The binder covers a surface of the bacterial ribonuclease P protein component where a patch of phenylalanine, leucine and proline side chains is bordered by lysines and arginines. The starting design is a helical minibinder of 73 residues.

Target sequence: MTSYTFTRELRLLTPAQFKSVFNNPLKASSADITLLAISNGQEHPRLGLTVPKRQVKHANQRNRIKRVIRESFRLHQDQIPDADIVVLVRHGCLAMDNAELHCLIEKLWRKLSRRFNG

Starting binder: EKEKELKEKYSEILDIMIEIYRESLGISEKEAYKELKKIHSLYKKVSAKEYIKILKEVLIEDNFKGLIKILEQ

Predicted complex (target, then binder):
């Protein structure tokens, strides 16, 4: 049984890992969240989050947004492609509560999966 | 107006670069982080043209040119 914890194996850990995603990625986006993804050679997806201070000024809100996205990633690993995924968050996420954020990111996981299968 | 829009897009790219280095755990990235923060301070001090030129050179040299392509679209 695959663990749904957010371990170091499931994270992008180096600048090089983040940068590799930018080289011709598949994109799934909304106005306030963009997913960029490239196939990896792993048996699971990996996640890198960017919630810039200039987009979300207060640390508690950056942490809230990160927690929601990490939790969704952890819970939906089986439907998310085996890809290195960078998440770009914009300030509009501040207006969303946790349920709205979960709904949005889940739609984006599905959109990303469709683009990998199309 | 297009120049101001482009300056804002490049500022967004710089924000992402800074956050990537913040999220990365390696100590060797500390100097890159400091250099990027210095460029960030130029936003209000130089013309948009000069800001974009400086940032493009840094982005290319630091292997972020793919991000330029994605965000300028």
């Amino acid at each position: 049984m695959t663990s749904y914890t957010f371990t170091r194996e499931l994270r992008l850990l180096t600048p090089a890992q983040f940068k590799s995603v930018f080289n011709n990625p598949l994109k799934a986006s909304s106005a306030d969240i963009t997913l960029l993804a490239i196939s990896n050679g792993q048996e699971h997806p990996r996640l890198g989050l960017t919630v810039p201070k200039r987009q979300v000024k207060h640390a508690n809100q950056r942490n809230r947004i990160k927690r929601v996205i990490r939790e969704s990633f952890r819970l939906h690993q089986d439907q998310i492609p085996d890809a290195d995924i960078v998440v770009l968050v914009r300030h509009g996420c501040l207006a969303m509560d946790n349920a709205e954020l979960h709904c949005l990111i889940e739609k984006l996981w599905r959109k990303l999966s469709r683009r990998f299968n199309g | 107006e297009k120049e101001k829009e482009l300056k804002e897009k490049y500022s967004e790219i710089l924000d992402i670069m800074i956050e990537i280095y913040r999220e990365s755990l390696g100590i060797s990235e500390k100097e890159a982080y400091k250099e990027l923060k210095k460029i960030h301070s130029l936003y209000k001090k130089v013309s948009a043209k000069e800001y974009i030129k400086i940032l493009k050179e840094v982005l290319i040299e630091d292997n972020f040119k793919g991000l330029i392509k994605i965000l300028e679209q």

All structures here are computed, so every effect on binding is a prediction rather than a measurement.

At the start, the binder's first helix lays I16, I20 and S24 against target residues including P15, F18, F22 and L88, while its acidic side chains pair with target R54, K66, R70 and R90. The fourth helix gathers F64, L67 and I70 around target F22. Each variant is made from the current lead, initially this design, and every substitution is in the binder.

The first variant combines S24W with L67F and ranks far lower than the start. Binder S24 sits against target T14 and P15, and binder L67 against target F22. The larger rings may crowd these sites, but the variant has no reliable pose to show that, and either substitution could be responsible.

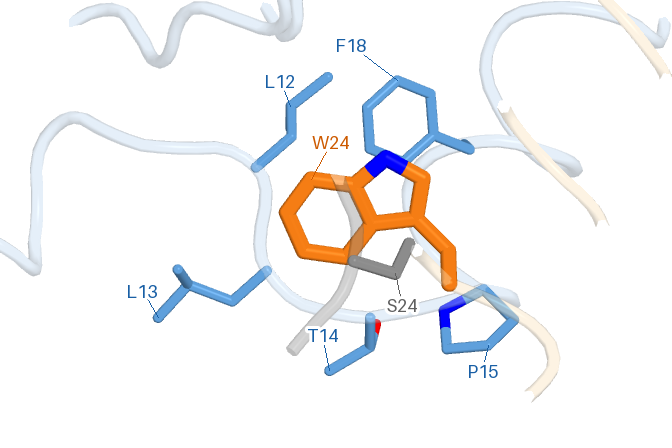
S24W beside target T14, P15 and F18, with the old side chain gray, the new one orange and target residues blue. In every panel, a dashed line is a polar contact in that particular model; the text goes by what most predictions agree on, which may be fewer bonds.

G66W, in the fourth helix, is predicted to bind more weakly. The glycine only grazes target F22, and with tryptophan the binder cannot be placed with confidence. A light contact need not mean there is room for a large ring.

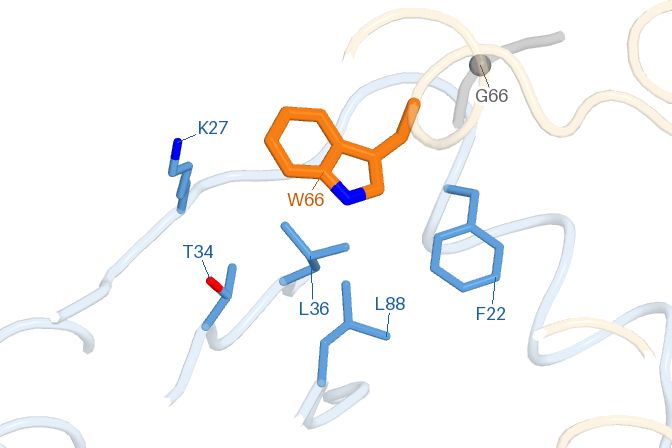
G66W near target F22, K27, L36 and L88.

With I20Y and I70M together, the modelled interface deteriorates. Binder I20 rests on target P15, F18 and F22, and binder I70 on target F22, P25 and L36. A polar-tipped ring or a flexible methionine may fit these nonpolar spots less well than a compact isoleucine, though the new contacts are uncertain.

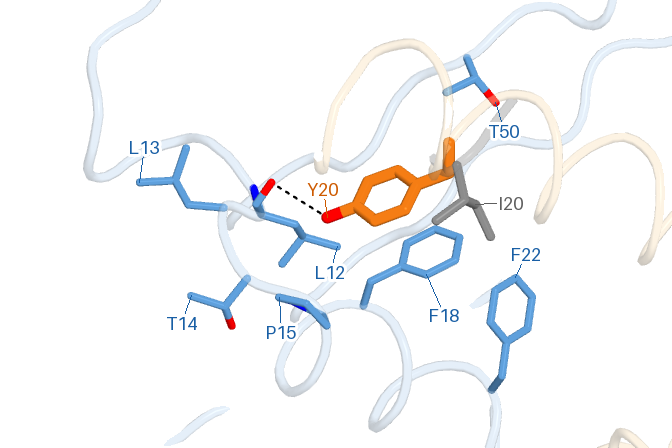
I20Y among target P15, F18, F22 and T50.

D62E, in the third helix, ranks higher and becomes the current lead. The backbone hydrogen bond to target K19 survives, while the salt bridge to that lysine disappears. Elsewhere, binder Y33 now meets target K53 and binder L71 meets target L88. The local contacts do not explain the gain, which may come from a small shift in how the binder sits.

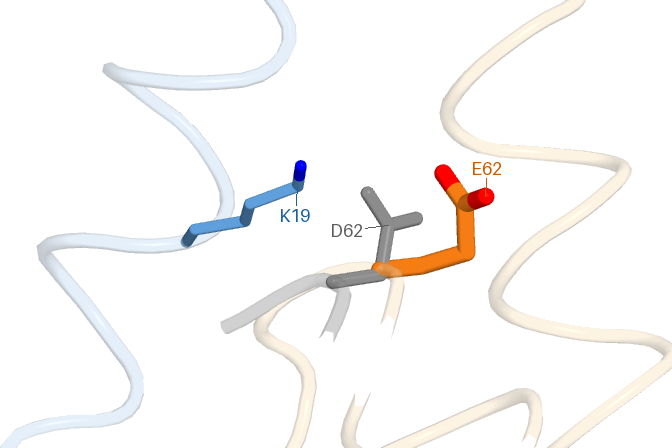
D62E next to target K19.

The E19M variant is predicted to bind far more weakly. In the current lead, this first-helix glutamate lies along target T50, V51 and P52, whereas methionine yields no trustworthy arrangement. The side chains are similar in length, which suggests that the carboxylate matters on this basic surface.

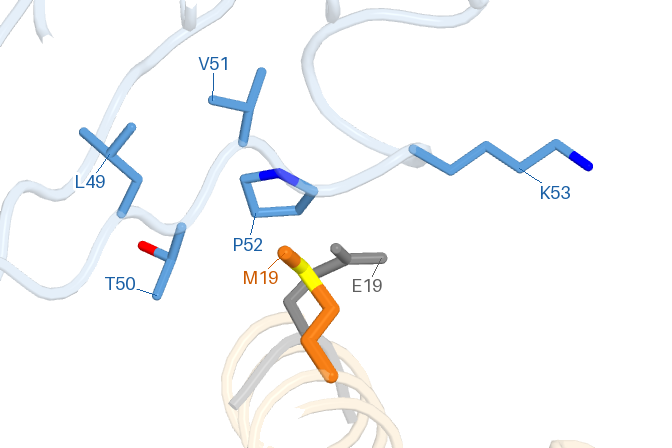
E19M alongside target T50, V51 and P52.

Pairing S24M with F64Y makes the modelled interface deteriorate sharply. Binder S24 is by now tucked against target T14, P15 and F18, and binder F64 covers target K19 and F22. No dependable pose emerges. Methionine may be too long for the serine's niche, although the added tyrosine hydroxyl could also be at fault.

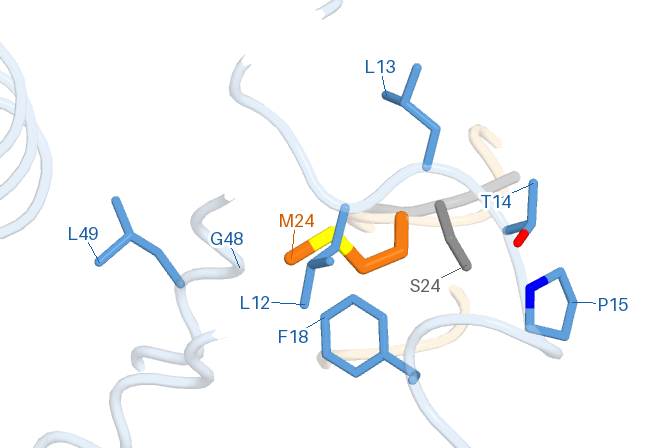
S24M near target T14, P15, F18 and L49.

A variant carrying S11D and I70Y ranks lower. The aspartate turns a glancing contact with target R54 into a salt bridge. The tyrosine keeps target L36 and reaches target L88, but leaves target F22 and P25. Binder Y33 and L71 also lose their packing, and binder E29 its salt bridge to target R62, so the losses plausibly outweigh the new charge pair.

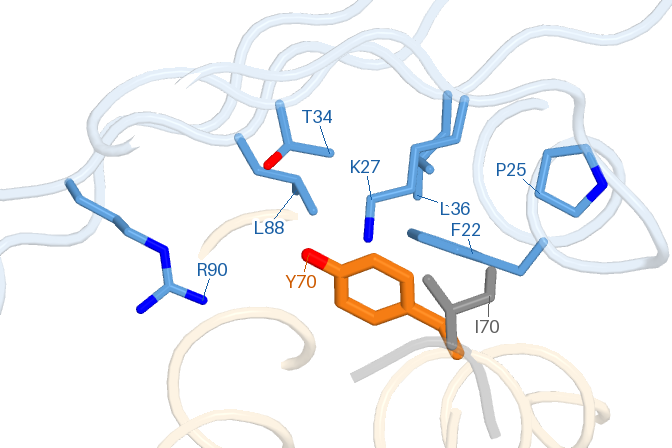
I70Y with target F22, P25, L36 and L88.

On its own, I70F is predicted to bind more weakly. Like tyrosine, phenylalanine trades target F22 and P25 for target L88. Binder F64 comes off target F22 and binder L71 off target L88, and new contacts from binder E23 to target F18 and binder N63 to target K19 do not compensate. An aromatic ring here seems to unsettle the fourth helix's packing, even without a hydroxyl.

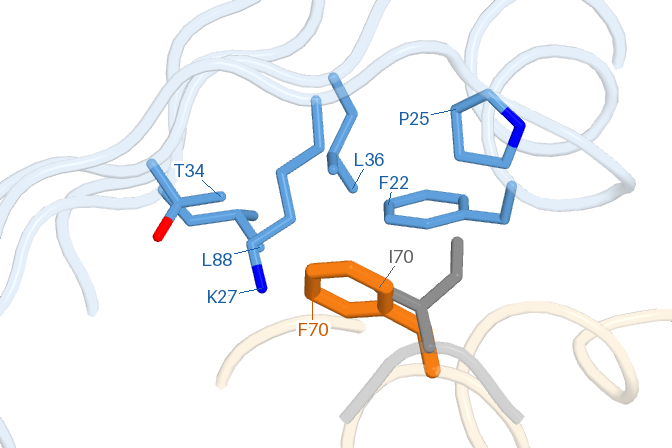
I70F with target F22, P25, L36 and L88.

When S24T and N63G come together, the modelled interface improves, and both join D62E in the current lead. Threonine retains the serine's contacts with target T14, P15 and F18 and adds target L13, while binder I20 picks up target T50. Binder position 63, in a loop, only brushes target K19 before and after. The extra methyl may fill a small gap, but glycine's backbone freedom could contribute too.

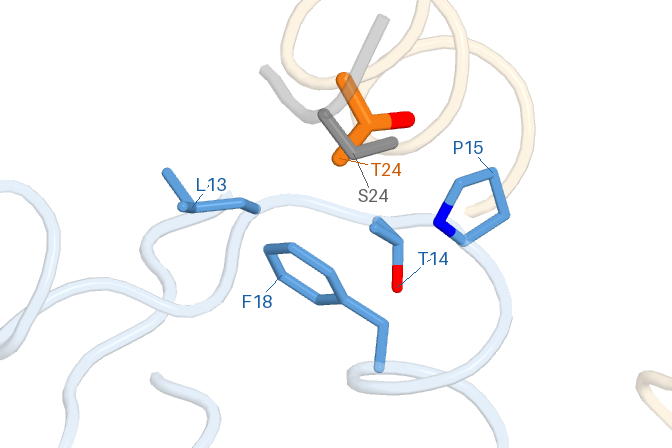
S24T against target L13, T14, P15 and F18.

D15E plus T24S ranks lower, so the threonine stays. Binder D15 lies against target P52 and R54 and forms a salt bridge with the arginine. Glutamate still touches that arginine and hydrogen bonds to its backbone, but loses the salt bridge and the proline contact. Serine, meanwhile, gives up target L13. Either loss could account for the drop.

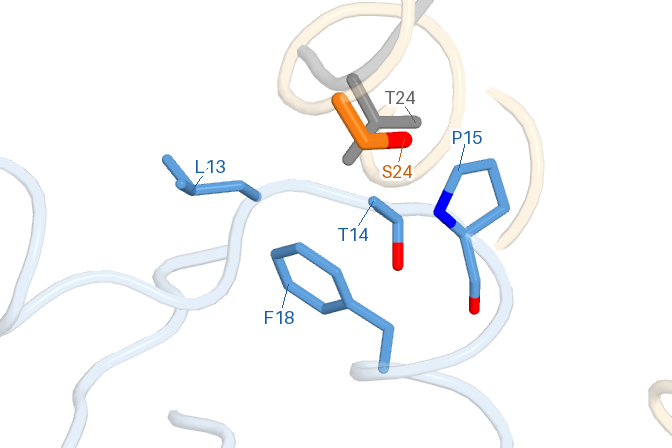
T24S against target L13, T14, P15 and F18.

The combination of E23Q and L71F is predicted to bind more tightly, and both are carried forward. Glutamine exchanges a salt bridge with target K66 for a hydrogen bond to the backbone of target L49. Where binder L71 only skims target L88 and R90, phenylalanine settles against that leucine. Binder E19 loses its contact with target V51. A backbone hydrogen bond and fuller nonpolar packing are both reasonable sources of the gain, and neither is tested alone.

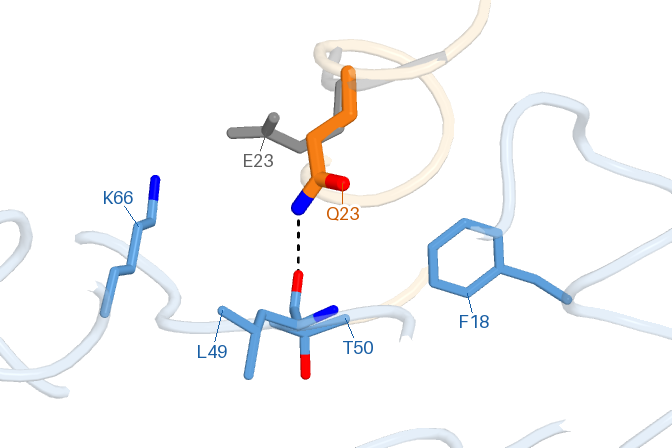
E23Q near target L49, T50 and K66.

Introducing I20W and T24N gives a variant that ranks far lower. In the current lead, binder I20 contacts target F18, F22 and T50, and binder T24 sits a helical turn away on target L13, T14, P15 and F18. Tryptophan may be too bulky, or asparagine too polar, but the model cannot settle on a pose that would tell us.

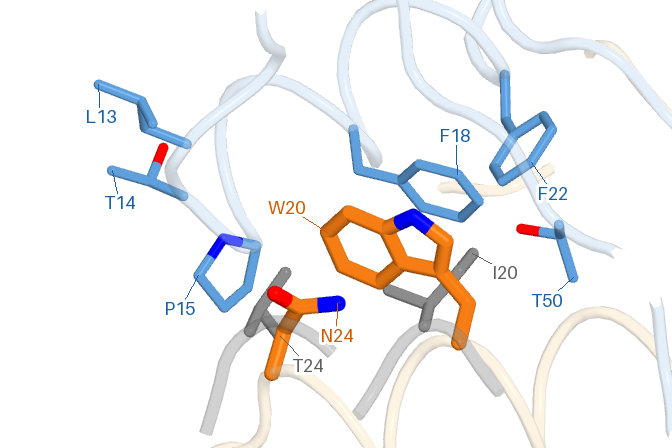
I20W and T24N facing target L13, P15, F18 and F22.

S11D alone leaves predicted binding about the same and is not kept. Aspartate makes fuller contact with target R54 than serine does, this time without a salt bridge. Binder H40 gains a hydrogen bond to that arginine while binder E8 loses its salt bridge to it, so the arginine appears simply to swap partners.

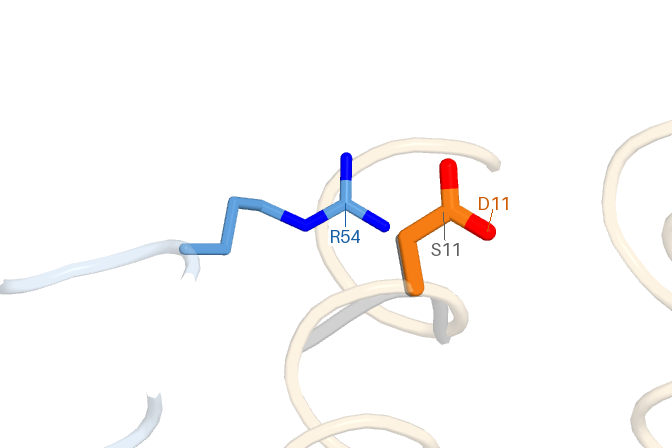
S11D beside target R54.

Together, E19S and L67E give a variant predicted to bind far more weakly. In the current lead, binder E19 rests against target T50 and binder L67 against target F22, but where their replacements sit is uncertain. Serine, like the earlier methionine, removes the carboxylate at position 19, while glutamate at 67 puts a charge where leucine meets a nonpolar ring. Either substitution, or both, could explain the drop.

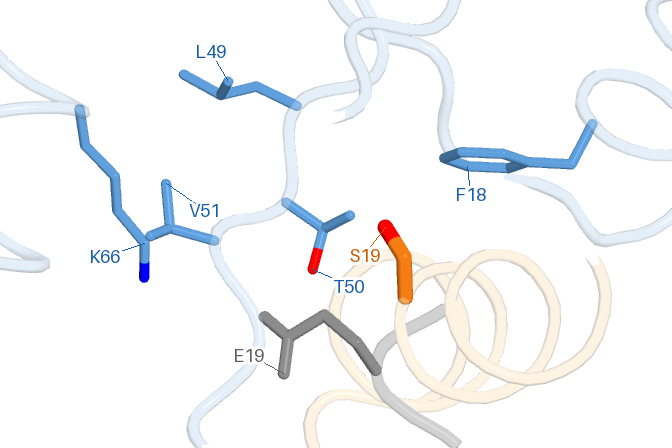
E19S near target L49, T50, V51 and K66.

With E12Y, the ranking is essentially unchanged, and the current lead keeps its glutamate. Tyrosine replaces the salt bridge to target R90 with packing against target Q55 and R90 and a hydrogen bond to the backbone of target V89. Binder I16 gains target P52 and binder E29 pairs with target K53, but binder E8 loses its pairing with target R54. The gains and losses seem to cancel.

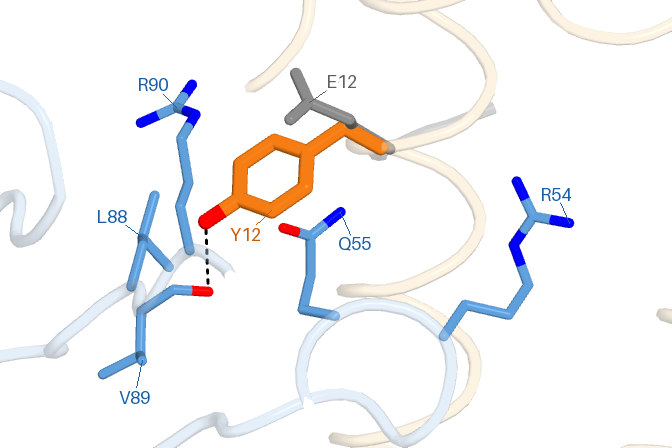
E12Y near target Q55, V89 and R90.

I20V ranks about level with the current lead and is not adopted. Valine holds on to target F18 and F22 but no longer reaches target T50, which suggests that the phenylalanines are the more important partners.

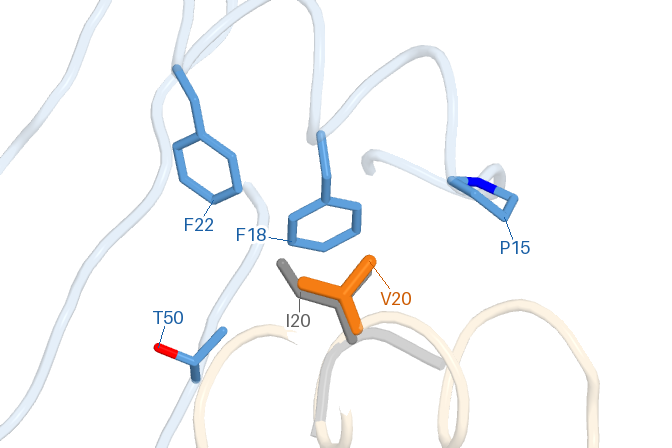
I20V with target F18, F22 and T50.

The best design overall carries E23Q, S24T, D62E, N63G and L71F. It ranks far higher than the start, and its interface is predicted with confidence.

Final binder: EKEKELKEKYSEILDIMIEIYRQTLGISEKEAYKELKKIHSLYKKVSAKEYIKILKEVLIEEGFKGLIKIFEQ

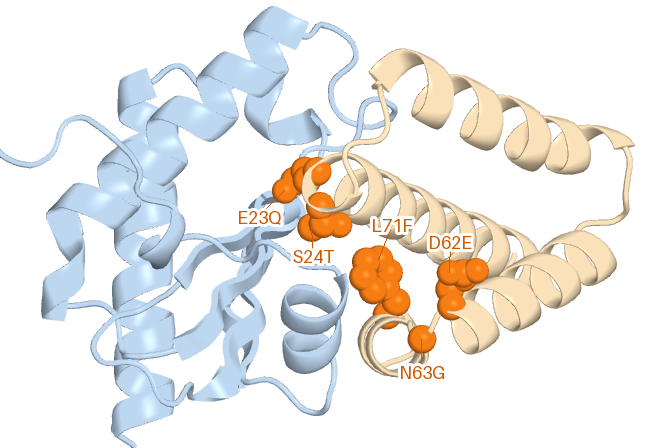
The final complex, with the target pale blue, the binder pale orange and side chains that differ from the start as orange spheres.

For this target, the predictions favor a close fit of compact side chains on the nonpolar patch around target P15, F18 and F22. On the binder, that means isoleucine or valine at 20, a small residue at 24 (probably best as threonine), and isoleucine rather than an aromatic at 70, supported by F64 and L67. Phenylalanine at binder position 71, against target L88, is favored together with glutamine at 23, which bonds to the target backbone. Glutamate at binder position 62 helps for less obvious reasons, and glycine at 63 is supported only alongside S24T.

Around that patch, the predictions favor keeping binder E19 against target T50 and acidic partners for the target's basic side chains, probably including binder D15 at target R54. Another acid at binder position 11 adds no clear benefit, and position 12 accepts glutamate or tyrosine. The clearest things to avoid are methionine at 19, tryptophan at 66 and phenylalanine at 70, each unfavorable alone. Bulky residues at binder positions 20 and 24 and a charge at 67 also look risky, though that evidence comes entirely from paired substitutions.